Client: The target is a YhbY family RNA-binding protein from Thermoplasmata.

Target sequence: MNKKTIKNIKGRAQPLEPSIHIGKEGITENIVAEVSKQLKKHKIVKVRLLQNMEMDRREAGVRLAEAADAIMIEVRGRTVVLAKK

Starting nanobody sequence: QVQLVESGGGLVQPGGSLRLSCAASGFTSSAFPTGWFRQDPGKEREFVAALDGFDGSTAYADSVKGRFTISRDNAKNTLYLQMNNPKPEDTAVYYCARSNNIRGPLTLERANYWGQGTQVTVSS

The predicted pose of the binder on its target:
Amino acid sequence: MNKKTIKNIKGRAQPLEPSIHIGKEGITENIVAEVSKQLKKHKIVKVRLLQNMEMDRREAGVRLAEAADAIMIEVRGRTVVLAKK
Amino acid sequence: QVQLVESGGGLVQPGGSLRLSCAASGFTSSAFPTGWFRQDPGKEREFVAALDGFDGSTAYADSVKGRFTISRDNAKNTLYLQMNNPKPEDTAVYYCARSNNIRGPLTLERANYWGQGTQVTVSS
Repeated sequence: MNKKTIKNIKGRAQPLEPSIHIGKEGITENIVAEVSKQLKKHKIVKVRLLQNMEMDRREAGVRLAEAADAIMIEVRGRTVVLAKK
Repeated sequence: QVQLVESGGGLVQPGGSLRLSCAASGFTSSAFPTGWFRQDPGKEREFVAALDGFDGSTAYADSVKGRFTISRDNAKNTLYLQMNNPKPEDTAVYYCARSNNIRGPLTLERANYWGQGTQVTVSS
């Protein structure tokens, strides 16, 4: 994915509210399925990593992207933006 | 419907080799931890080997290190356990297991899906 496309996706993601939340149970199969569904429908998804999630935020973003066969666009604070491949 | 099916068990001579297979179906992602456990009658299942679904890193019980190798073929959705130089104490029912969650390493407590098991008998 080129630099222009990433910048465009970040701009489109900025006003979005997180539609998926990950907490104590970690990255579950249901969460991965919902991420995939949102990406199919909207091409972009914003995910909130709740404070009680024990996994490192950057690690969570990378693992979620791999599990959902998605592109990790950014990790900012406790939010992760993913895009459809 | 998700399913794990082990195969490849049987009788093996000490010092020989045997490869177990675990065919996975119905799962949507290979990123989840998977591995092998084994059980003697009347005992709890014990950890044998695990594979991280993301980076492919492996972990082994001390009793099998250097003799057993866990591996995976994602194209076939199949997990393997290569058992080299087996010993009589490796005789057990071997189970394939998988977590439904990426929280940490695969443990007995974190295993949510199990196969039916395959018997391995190492002749004495």

Consultant: Every structure and outcome here is a computed prediction, with no laboratory measurement behind it.

Client: Numbered sequentially, the nanobody's CDR3 has Asn101 grazing target Glu25, Ile27 and Thr28, and Arg103 against Glu25. Is N101Y/R103K predicted to out-bind the starting design?

Consultant: Yes, and it becomes the template. Tyr101 hydrogen-bonds to target Glu25 and lies against it and Thr28. Lys103 meets target Met55 and Arg63 and forms a salt bridge with Glu59, although binder Asp52 loses its bridge to Arg63. The broader ring and the new charge pair may both help, but their effects cannot be separated.

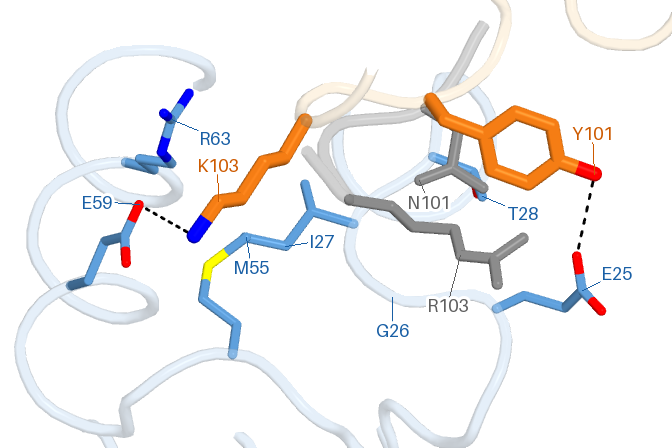
N101Y/R103K, with old side chains gray, new ones orange and target residues blue, including Glu25, Thr28, Met55, Glu59 and Arg63. The close-ups each come from a single predicted structure, whose polar contacts are dashed; the text goes by what most predictions agree on, which may be fewer bonds.

Client: Phe32 in CDR1 rests on target Thr28, Glu29 and Val32, and Tyr101 on Glu25 and Thr28. Will F32G/Y101N let the modelled binder engage more strongly?

Consultant: No, far less strongly, and no reliable binding position emerges. Removing both rings probably strips away too much contact surface.

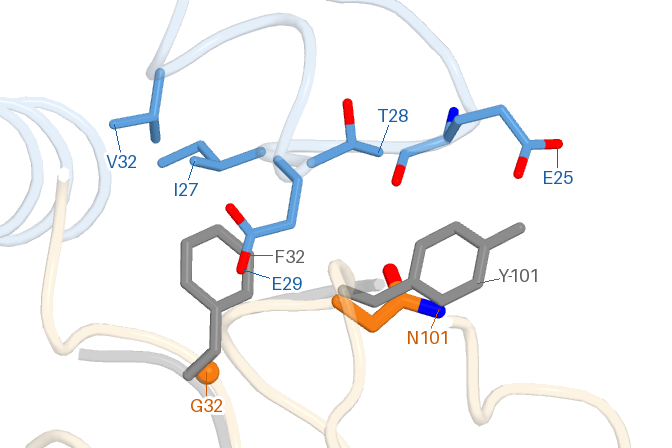
F32G/Y101N laid onto the template's pose, near target Glu25, Thr28, Glu29 and Val32.

Client: Phe27 in CDR1 brushes target Glu29. Ile102 in CDR3 pairs backbones with target Ile27 and nestles against it and Arg63. Is it true that F27Y/I102D would leave predicted binding unaffected?

Consultant: No, it would drop sharply, with no dependable placement. I suspect the cost of pressing a carboxylate against hydrophobic Ile27, though Tyr27 may contribute.

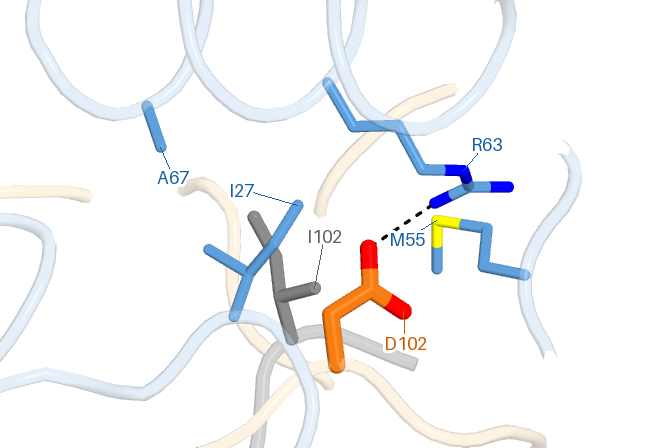
I102D near target Ile27, Met55, Arg63 and Ala67.

Client: Arg98 in CDR3 forms a salt bridge with target Glu29. Can R98S beat the template in the predictions?

Consultant: No, it falls far short, and its position is uncertain. Serine is short and neutral, so the likely cause is losing that charge pair.

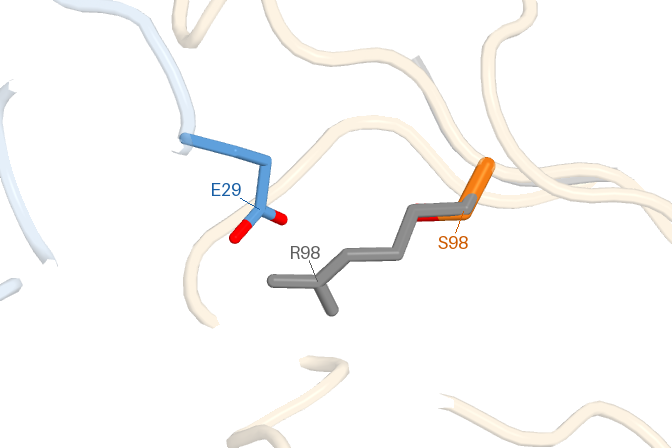
R98S laid onto the template's pose, beside target Glu29.

Client: Lys103 touches target Met55 and Arg63 and pairs with Glu59. Will K103G strengthen the predicted engagement?

Consultant: No, it weakens greatly, leaving no credible arrangement. Glycine supplies neither charge nor side-chain contact, and may also loosen the loop.

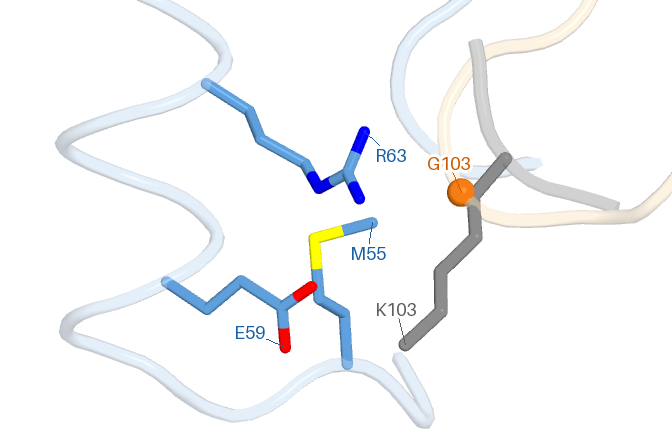
K103G near target Met55, Glu59 and Arg63.

Client: Back to Phe32, against target Thr28, Glu29 and Val32. Would F32N leave computed binding unchanged?

Consultant: No, it would fall steeply, with no trustworthy complex. This substitution isolates the position, and suggests that a small polar amide cannot replace the ring covering target Val32.

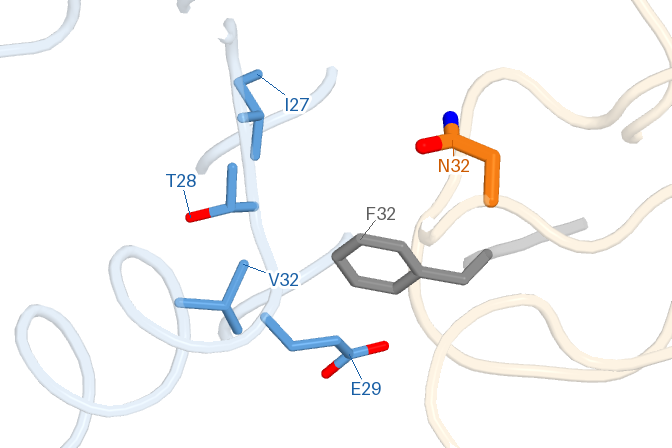
F32N near target Ile27, Thr28, Glu29 and Val32.

Client: Phe32 covers that patch, Asn100 in CDR3 pairs backbones with target Glu29, and Ile102 contacts Ile27 and Arg63. Is F32R/N100V/I102R expected to out-bind the template?

Consultant: No, it does far worse and cannot be placed with confidence. Charges replace hydrophobic side chains, and Arg102 could repel target Arg63, but no one substitution can be blamed.

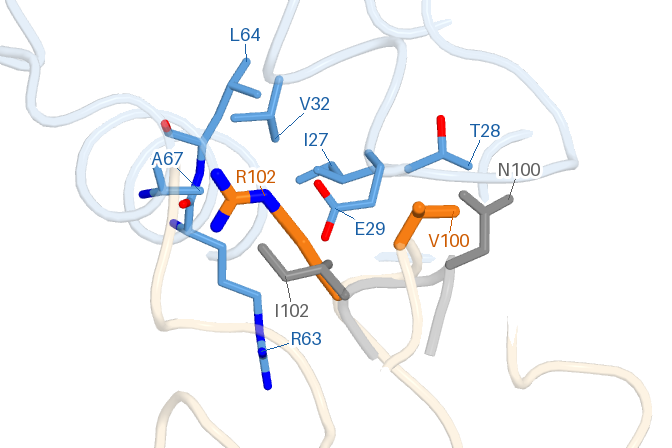
N100V/I102R laid onto the template's pose, near target Ile27, Glu29, Val32 and Arg63.

Client: Again at Lys103, the partner of target Glu59, will K103N give stronger modelled binding?

Consultant: No, much weaker, with no settled position. Asparagine fares like glycine, so loop flexibility alone is an unlikely explanation. The site appears to favor a long, positive side chain.

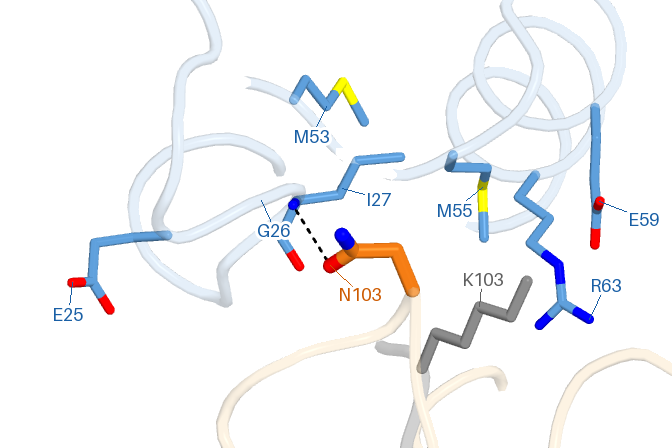
K103N near target Glu25, Met55, Glu59 and Arg63.

Client: Phe54 in CDR2 lies on target Val62, Arg63 and Glu66. Is it true that F54V would leave predicted binding as it is?

Consultant: No, it would rise, making this the template. Val54 keeps target Arg63 and Glu66 but gives up Val62. Binder Asp52 and Asp55 now form salt bridges with Arg63, and Ala31 reaches Glu66. The smaller side chain may let the loop settle around the arginine.

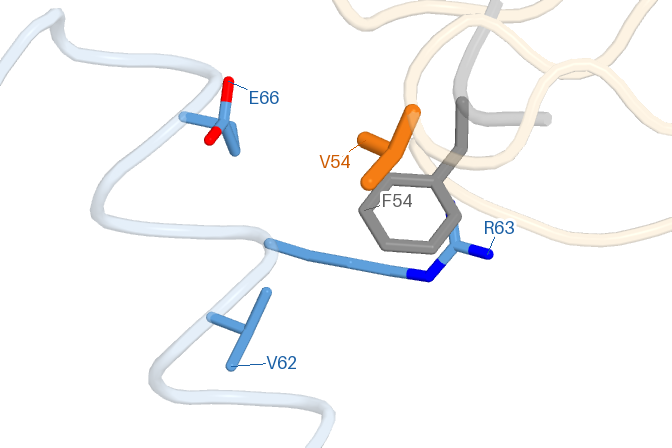
F54V near target Val62, Arg63 and Glu66.

Client: Thr34 in CDR1 has no steady target contact, and Val54 touches target Arg63 and Glu66. Ile102 packs against Ile27 and Arg63 and hydrogen-bonds to both through its backbone. Can T34M/V54F/I102V out-bind the template computationally?

Consultant: Yes, and it takes over as template. Met34 makes no steady contact either, Phe54 lies on target Val62 and Arg63, and Val102 keeps isoleucine's contacts. CDR1 rearranges: Ser30 hydrogen-bonds to target Glu66, Phe32 trades target Thr28 for Ala67, and Ser29 releases Ala67. Since phenylalanine at 54 just lost to valine, the gain may come from the other substitutions or the combination. The contacts don't settle it.

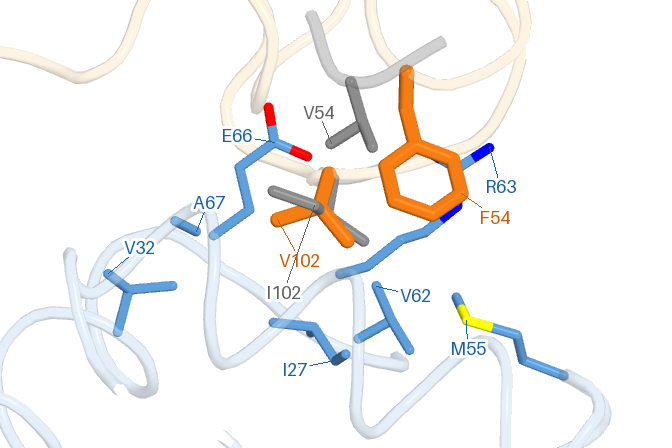
V54F/I102V near target Ile27, Val62, Arg63 and Glu66.

Client: Asp52 in CDR2 forms a salt bridge with target Arg63. Will D52E let the modelled binder engage more strongly?

Consultant: No, far less strongly. Glu52 keeps the bridge, but binder Asp55 loses its own, Phe32 leaves target Glu29, and Lys103 no longer packs against Glu59. The extra methylene probably disturbs the surrounding fit despite the matching charge.

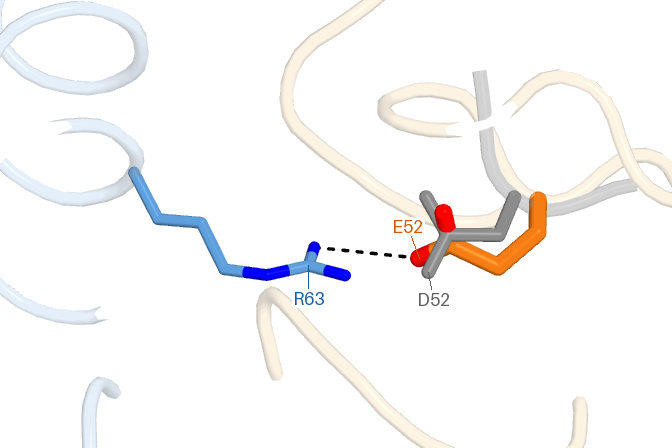
D52E beside target Arg63.

Client: Asn112 in CDR3 hydrogen-bonds to target Glu29. Would N112H leave predicted binding unaffected?

Consultant: Yes, essentially, so the template stays. His112 only skims target Glu29, while binder Asn100 gains contact with it. The lost bond seems dispensable, perhaps because other binder residues also hold that glutamate.

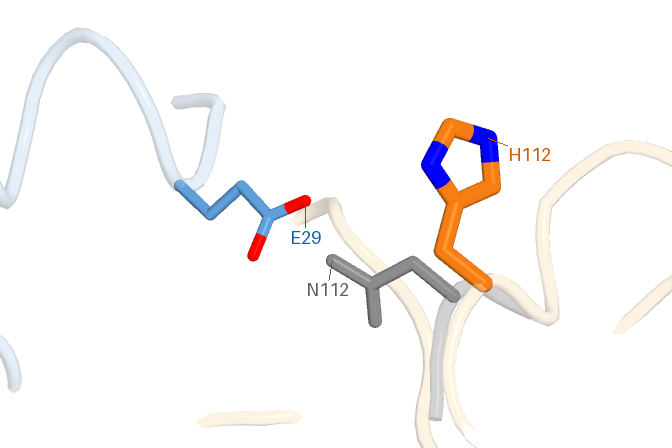
N112H beside target Glu29.

Client: The binder's own Thr28, in CDR1, hydrogen-bonds to the backbone of target Glu66. Is T28N predicted to out-bind the template?

Consultant: No, it ties and is not carried forward. Asn28 also hydrogen-bonds to Glu66, so either small polar residue seems to serve.

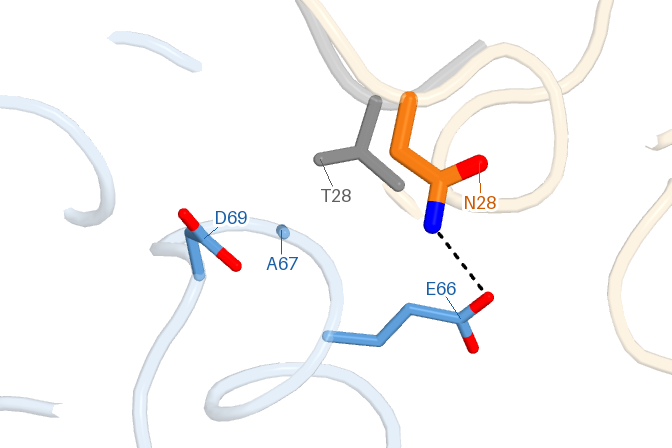
T28N near target Glu66, Ala67 and Asp69.

Client: Binder Thr28 bonds to target Glu66, Ala31 in CDR1 touches Glu66 and Ala67, and Phe54 covers Val62 and Arg63. Will T28V/A31P/F54V strengthen computed binding?

Consultant: No, it weakens greatly, with no convincing placement. F54V helped an earlier template, so suspicion falls on CDR1, where valine removes a hydroxyl and proline constrains the backbone. None is isolated in this template, though.

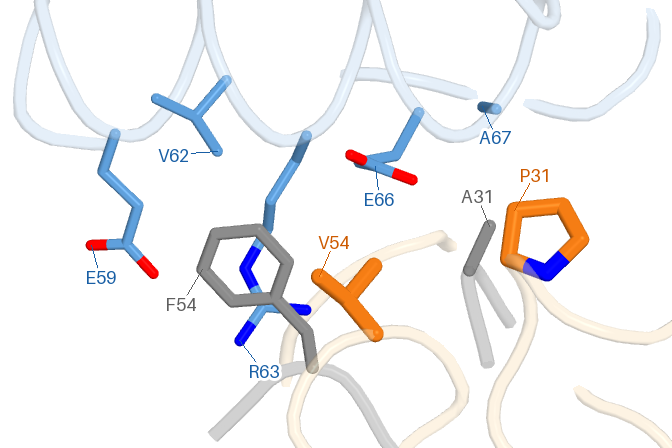
A31P/F54V near target Val62, Arg63, Glu66 and Ala67.

Client: Arg98 still pairs with target Glu29. Is it true that R98N would make no difference to predicted binding?

Consultant: No, it would drop sharply. Asn98 has no lasting target contact. Binder Phe32 shifts from target Ala67 to Thr28, and Phe54 picks up Glu66. As with serine, polarity apparently cannot replace arginine's reach and charge.

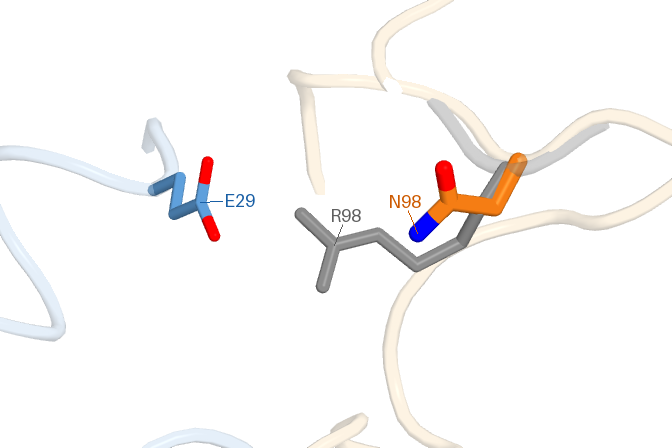
R98N beside target Glu29.

Client: Besides Arg98, Tyr113 in CDR3 holds target Glu29, by a hydrogen bond and packing. Can R98Y/Y113W out-bind the template in the predictions?

Consultant: No, it falls far short, with no reliable complex. Losing the positive charge fits the other results at 98, so the effect of Trp113 remains unknown.

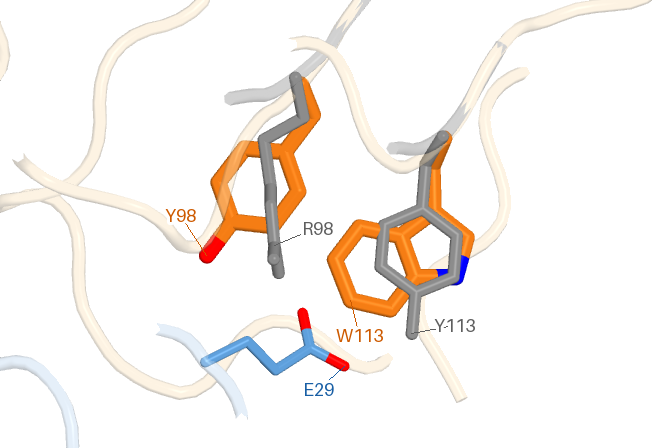
R98Y/Y113W laid onto the template's pose, beside target Glu29.

Client: Which design comes out best overall?

Consultant: The one carrying T34M/N101Y/I102V/R103K, with Phe54 restored. Its interface is confidently modelled, and it is predicted to bind far better than the starting design.

Final sequence: QVQLVESGGGLVQPGGSLRLSCAASGFTSSAFPMGWFRQDPGKEREFVAALDGFDGSTAYADSVKGRFTISRDNAKNTLYLQMNNPKPEDTAVYYCARSNYVKGPLTLERANYWGQGTQVTVSS

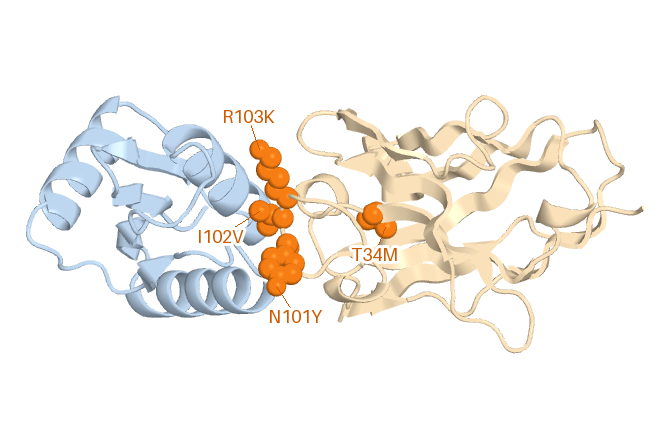
The final complex, with the target pale blue, the binder pale orange and side chains that differ from the start as orange spheres.

Client: What does this target want from a binder?

Consultant: The predictions favor well-placed charges: Arg98 for target Glu29, Lys103 for Glu59, and short Asp52, alongside Asp55, for Arg63. They favor Phe32 over target Val32 and a branched hydrophobic residue at 102 against Ile27, with the backbones of 100 and 102 bonded to target Glu29 and Ile27. Tyr101 appears to suit target Glu25 and Thr28, though it is never changed in isolation.

There is more latitude at binder 54, which takes phenylalanine or valine depending on context, at 28, which takes threonine or asparagine, and at 112, which takes asparagine or histidine. The predictions argue against neutral residues at 98 or 103, a small polar residue at 32 and the longer acid at 52. Less certainly, because other substitutions come with them, they disfavor charge at 102 and proline at 31.